The target is an ABM domain-containing protein: MIKVIIERRIMPGLEEEFEQAAREAMRVSLGVRGFVGGETLVELGHTDRRLMITKWRDLRAWKEWHASEARADAMQRILPLLTEDETIRVYEPGY

The starting design is a 90-residue minibinder: MSFEELKSVVILVHIRLYGFFPEAMPKERAEETLAKLEAAKTSEELLAQIKALYDYYDNSKHKKAKSLAVPIYKQLIKNAKALIAEEKAQ

Predicted structure:
């Protein structure tokens, strides 16, 4: 089991458009091989700061999804709404 | 939302959409649009440019660029109108 943590900064005034696109991307990922689950978080007091925590069976499953056309399609709807590039960090259990 | 914040968002949206779909807008037009956005000094001038961008993509033959850009510029029009209304109430 690995976790992939994604940080995003949303253009002010386009949070609803981002939420719609992100919700659809999560829906797509539910059918992806090796996807275990995910949650999306907003930092309290900073509606532009979004954190996504996803769990994957293994690194191969994440890499296949990350390189997939399905992910590229979903990201086309998300990337125009970000003020900067997203940050992706991949974690294995530390304890 | 301030005028400067909204202007920055509109500029960045334009740059990103052109970067993803350069075939949907001629380079010269993209450069002219950026210059007009940068030159906008009032919320009314900015709104006029957002409407022009909405109309451009709404009439685009590039289906993917249209489907992504139109909802964004529609929301930005609402944001600009809200800002103008707020400015007039002060």
């Amino acid at each position: 089991m690995i976790k992939v943590i994604i940080e995003r900064r949303i253009m002010p005034g386009l949070e609803e458009e981002f939420e719609q696109a992100a919700r659809e991307a999560m829906r797509v990922s539910l059918g992806v091989r090796g996807f275990v689950g995910g949650e999306t978080l907003v930092e309290l007091g900073h509606t532009d700061r979004r954190l996504m925590i996803t769990k994957w069976r293994d690194l191969r499953a994440w890499k296949e999804w990350h390189a997939s056309e399905a992910r590229a399609d979903a990201m086309q709807r998300i990337l125009p709404l970000l003020t900067e590039d997203e940050t992706i960090r991949v974690y294995e259990p530390g304890y | 939302m301030s005028f400067e914040e909204l202007k920055s968002v509109v500029i960045l949206v334009h740059i990103r959409l052109y970067g993803f779909f350069p075939e949907a807008m001629p380079k010269e037009r993209a450069e002219e649009t950026l210059a007009k956005l940068e030159a906008a000094k009032t919320s009314e001038e900015l709104l006029a440019q957002i409407k022009a961008l909405y109309d451009y993509y709404d009439n685009s033959k590039h289906k993917k660029a249209k489907s992504l850009a139109v909802p964004i510029y529609k929301q930005l029009i609402k944001n600009a109108k809200a800002l103008i209304a707020e400015e007039k109430a002060q």

The site on the target spans a loop from Met11 to Leu14, the nearby Glu17, a helical stretch from Asp73 to Leu81, and the following loop through Asp85. The binder meets it mainly with helices 1 and 4. All structures and binding effects here are computer predictions, not measurements. Each round mutates the binder's parent sequence, the best design so far, and is compared with it.

## Round 1: L17S+Q75A

What happens when binder Leu17, resting on target Pro80, and Gln75, against target Leu14, both shrink? The pair is predicted to be deleterious. Ser17 makes no lasting contact, and Ala75 touches target Glu17 instead. Lost nonpolar packing at either position could be responsible.

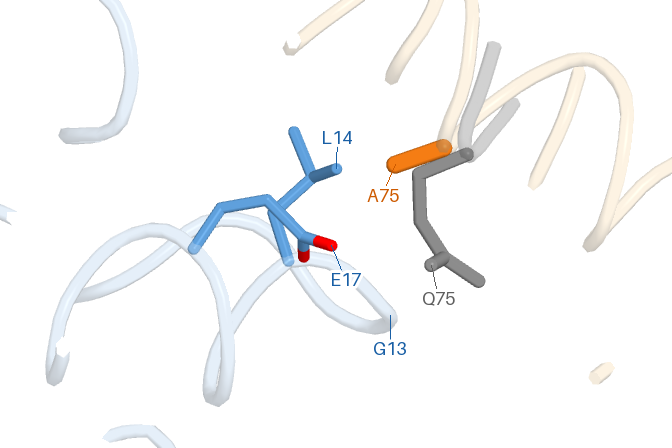
Q75A beside target Gly13, Leu14 and Glu17, with the old side chain gray, the new one orange and target residues blue. Throughout, dashed lines are the polar contacts of just the one model drawn; a bond that most other predictions lack is treated as absent in the text.

## Round 2: I72Y

Binder Ile72 sits against target Leu14 and Leu81, so how does tyrosine fare there? The prediction is strongly deleterious. No reliable binding pose emerges, perhaps because a large ring with a polar tip fits poorly against these leucines.

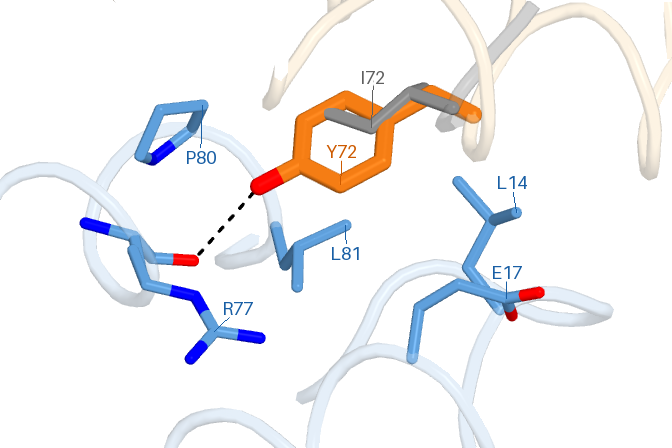
I72Y with target Leu14, Pro80 and Leu81.

## Round 3: I72L+N79T

What if binder Ile72, on those same leucines, becomes leucine while Asn79, hydrogen-bonded to the target Gly13 backbone, becomes threonine? This is predicted to be highly deleterious. The binder's placement becomes uncertain, and either altered branching or a disrupted hydrogen bond might be the cause.

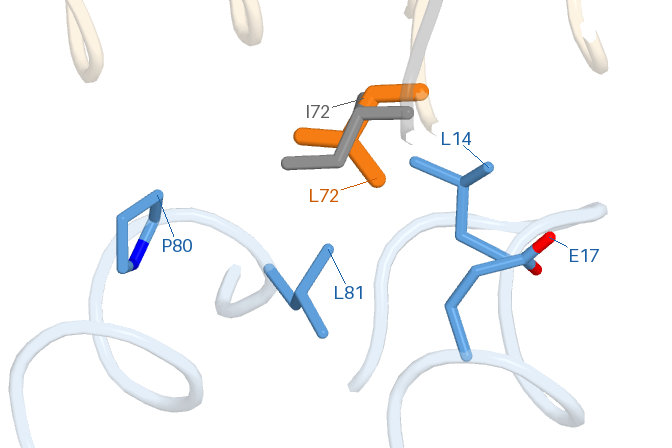
I72L with target Leu14, Pro80 and Leu81.

## Round 4: F20H+F21Y

Binder Phe20 covers target Leu79 and Pro80, while Phe21 grazes target Gln76. How do more polar rings compare? Together they are predicted to be strongly deleterious. No dependable pose results; histidine may suit the nonpolar patch poorly, though Tyr21 could also contribute.

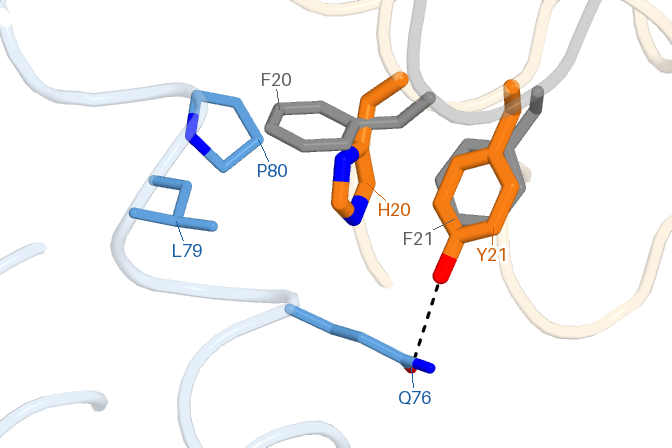
F20H+F21Y near target Gln76, Leu79 and Pro80.

## Round 5: F20V

Can valine stand in for binder Phe20 on target Leu79 and Pro80? The mutation is predicted to be beneficial and enters the parent sequence. Val20 keeps both contacts and adds target Gln76, while binder Arg16 gains packing against target Leu82. A compact nonpolar group may let the helices fit together better.

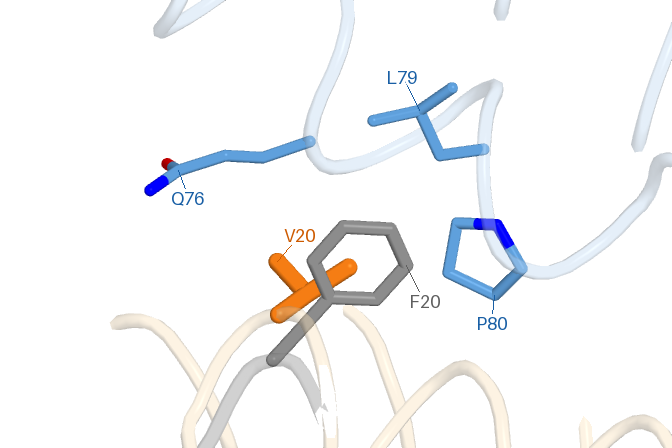
F20V near target Gln76, Leu79 and Pro80.

## Round 6: V13Y+V20Y

What do tyrosines do in place of binder Val13, on target Met11, and Val20, on target Gln76, Leu79 and Pro80? Their predicted effect is severely deleterious. The complex cannot be modelled with confidence, plausibly because one or both rings crowd the interface.

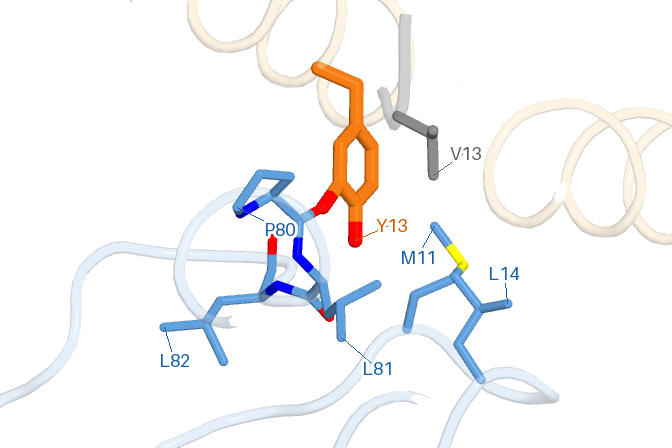
V13Y among target Met11, Leu14, Pro80 and Leu81.

## Round 7: V13S

How does serine compare with binder Val13 against target Met11? It is predicted to be deleterious. Ser13 still touches the methionine, but a small polar group is probably a poorer partner for that hydrophobic side chain.

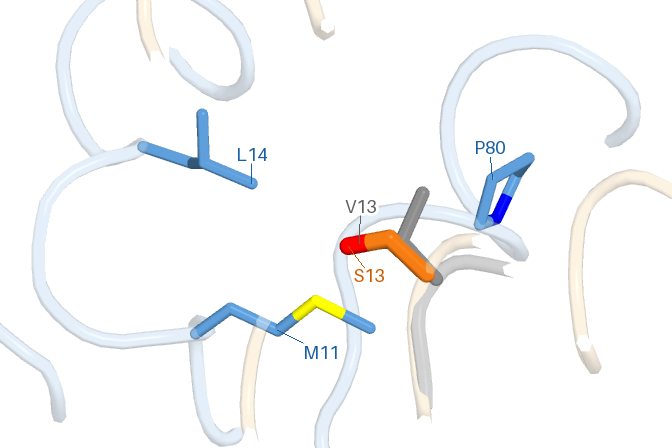
V13S with target Met11, Leu14 and Pro80.

## Round 8: L12I+L17F

Binder Leu12 contacts target Met11 and Thr83, and Leu17 contacts target Pro80. What comes of replacing both? The pair is predicted to be beneficial and is carried forward. Ile12 keeps only Met11, while Phe17 stays on Pro80, perhaps profiting from the way aromatic rings stack on proline. Binder Val9 gains target Pro12, and binder Arg16 trades packing on target Pro80 and Leu82 for a hydrogen bond to the Leu79 backbone.

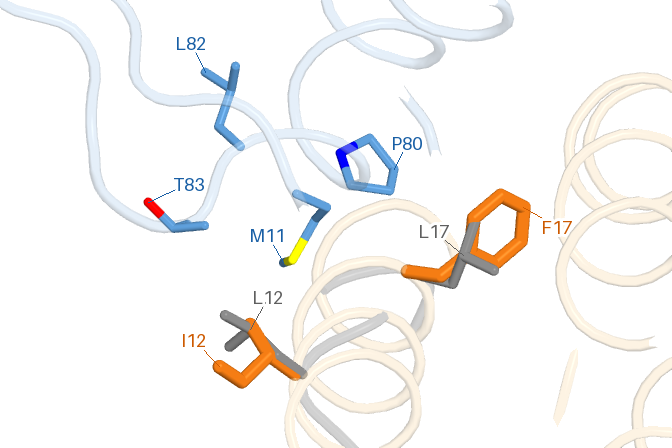
L12I+L17F with target Met11, Pro80, Leu82 and Thr83.

## Round 9: V9F+K64Y

Binder Val9 lies against target Met11 and Pro12, while Lys64 now makes a salt bridge with target Asp73 and a hydrogen bond to Gln76. What if both turn aromatic? A strongly deleterious effect is predicted. The pose is unreliable, possibly through crowding at position 9 or loss of the charge at 64.

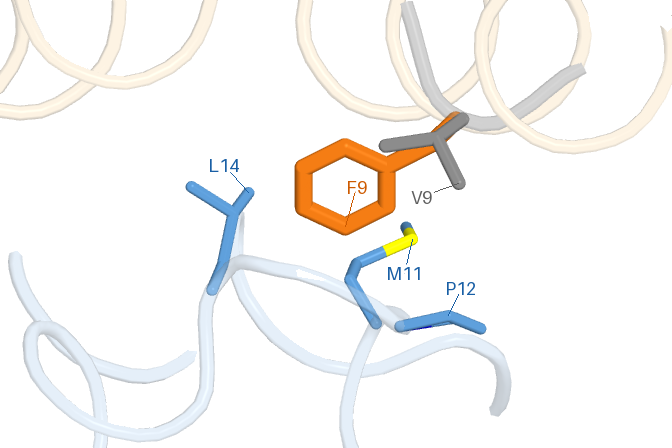
V9F, laid onto the earlier design's pose, with target Met11, Pro12 and Leu14.

## Round 10: F17L

What happens when binder Phe17, on target Pro80, returns to leucine? The reversal is predicted to be highly deleterious. Leu17 still touches Pro80, but binder Val9 loses target Pro12, and binder Arg16 returns to Pro80, giving up its bond to target Leu79. This single change isolates the ring's contribution, which may include positioning helix 1.

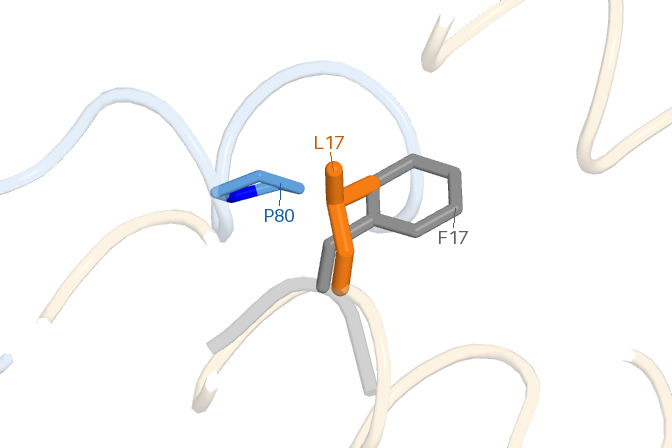
F17L beside target Pro80.

## Round 11: Q75N

Binder Gln75 lies along target Leu14 and Glu17. Does shortening it by one carbon matter? The mutation is predicted to be strongly deleterious. Asn75 retains both contacts and even adds a hydrogen bond to Glu17, so the contacts do not explain the result.

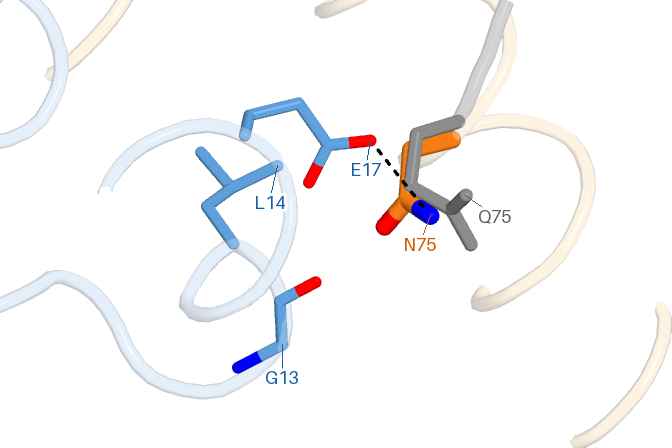
Q75N with target Gly13, Leu14 and Glu17.

## Round 12: I12L+L68I

What if binder Ile12, on target Met11, and Leu68, on target Gln76 and Arg77, exchange identities? The swap is predicted to be beneficial and becomes the parent sequence. Leu12 regains target Thr83, and Ile68 keeps the same partners. Binder Arg16 and Lys64 add packing on target Leu82 and Gln76, respectively. The fit seems closer, though neither mutation can be credited alone.

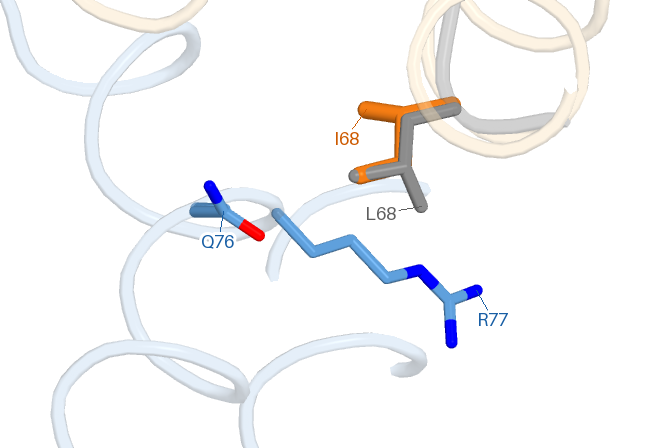
L68I beside target Gln76 and Arg77.

## Round 13: L12F+I72A

How does the binder respond when Leu12, on target Met11 and Thr83, grows while Ile72, on target Leu14 and Leu81, shrinks? The predicted result is severely deleterious. No trustworthy pose is found; the ring may clash, the alanine may leave a cavity, or both.

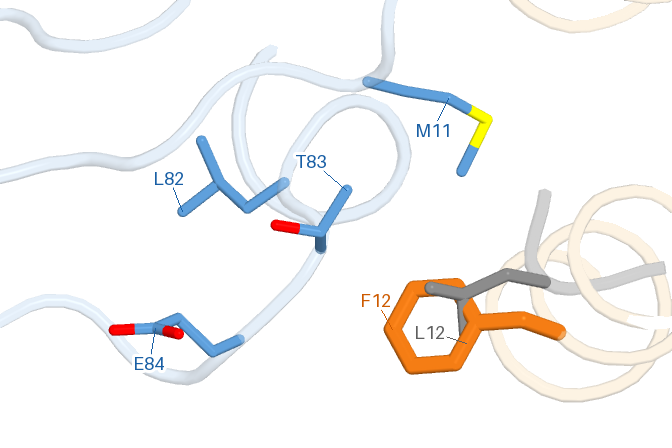
L12F with target Met11, Leu82, Thr83 and Glu84.

## Round 14: R16M+K64Q

Binder Arg16 hydrogen-bonds to the target backbone at Leu79 and Leu82 and pairs with Asp85, while binder Lys64 engages target Asp73 and Gln76. What do uncharged replacements do? They are predicted to be strongly deleterious. The binding geometry becomes uncertain, probably because neither can form a salt bridge and methionine cannot donate arginine's hydrogen bonds.

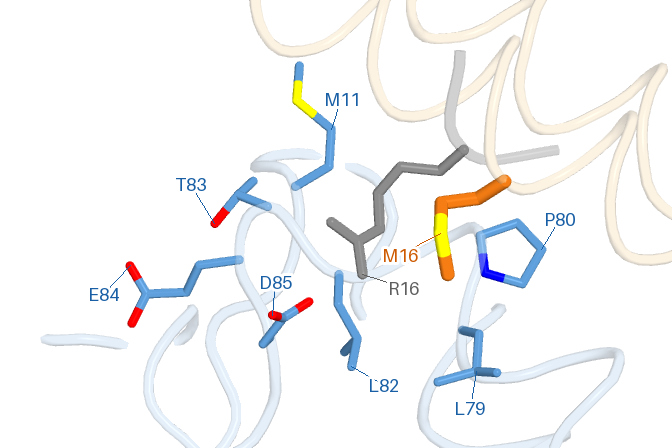
R16M with target Leu79, Pro80, Leu82 and Asp85.

## Round 15: L12K+Q75R

What if positive charges replace binder Leu12, on target Met11 and Thr83, and Gln75, on target Leu14 and Glu17? The combination is predicted to be about neutral, so the parent sequence stays. Lys12 touches only Met11, while Arg75 keeps both contacts and forms salt bridges with target Glu16 and Glu17. A gain may offset a loss, or both changes may matter little.

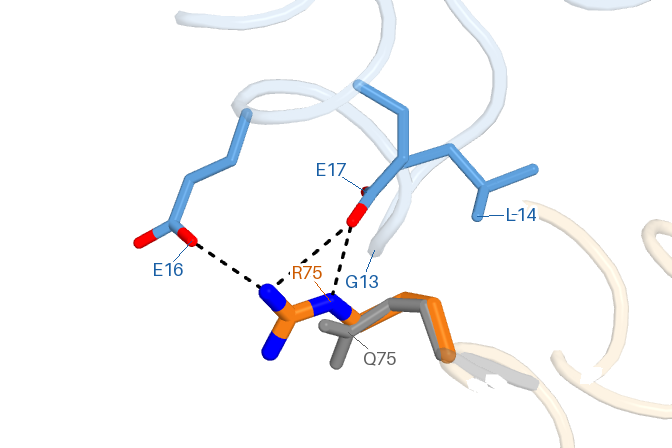
Q75R with target Leu14, Glu16 and Glu17.

## Round 16: V13A+N79D

Binder Val13 meets target Met11, and Asn79 bonds to the target Gly13 backbone. How do alanine and aspartate fare? The prediction is highly deleterious. Ala13 stays on Met11, but Asp79 only brushes Gly13. Binder Arg16 shifts onto target Met11 and Pro80, and both it and Val20 lose target Leu79. Reduced hydrophobic bulk or loss of the amide donor could be responsible.

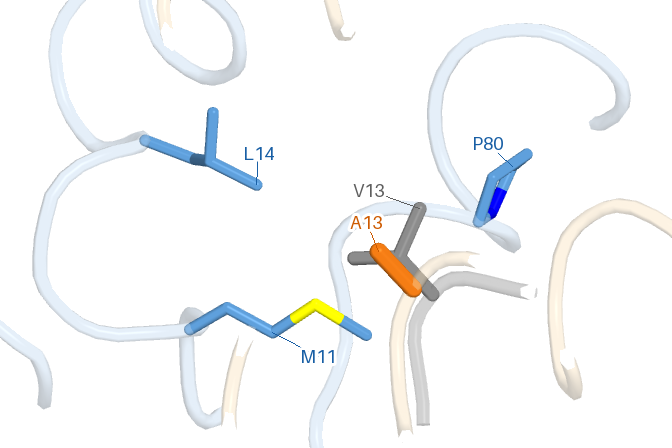
V13A with target Met11, Leu14 and Pro80.

## What the target favors

The best design comes from round 12, differs from the start by L17F+F20V+L68I, and is predicted to bind far better: MSFEELKSVVILVHIRFYGVFPEAMPKERAEETLAKLEAAKTSEELLAQIKALYDYYDNSKHKKAKSIAVPIYKQLIKNAKALIAEEKAQ

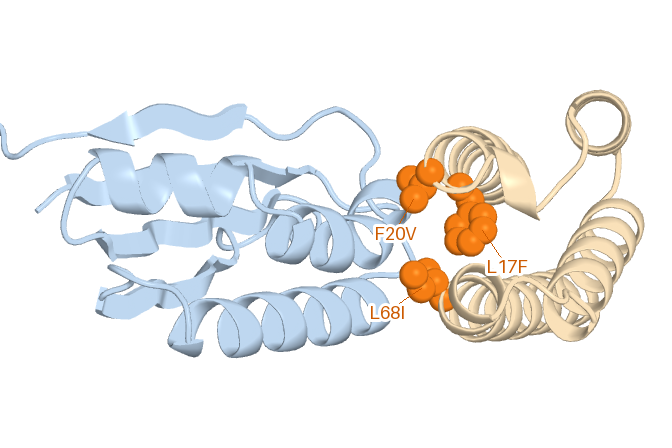
The final complex, with the target pale blue, the binder pale orange and side chains that differ from the start as orange spheres.

On binder helix 1, the predictions favor aromatic Phe17 on target Pro80 and compact Val20 against target Gln76, Leu79 and Pro80. Around target Met11, they favor the aliphatic Val9, Leu12 and Val13, although lysine at 12 is tolerated alongside Arg75. On helix 4, the preferred design places Ile68 against target Gln76 and Arg77, and Ile72 against target Leu14 and Leu81.

Polar residues complete the modelled interface: binder Arg16 reaches the target backbone and Asp85, Lys64 pairs with target Asp73, and Asn79 bonds to target Gly13. Each was changed only alongside another mutation, so their individual importance is less certain. Binder position 75 appears to suit a long polar side chain.

The predictions argue against serine at binder position 13, a return to leucine at 17, tyrosine at 72 and asparagine at 75. Paired mutations also suggest avoiding large rings at 9, 12 and 13, polar rings at 20, and removal of the positive charges at 16 and 64 together.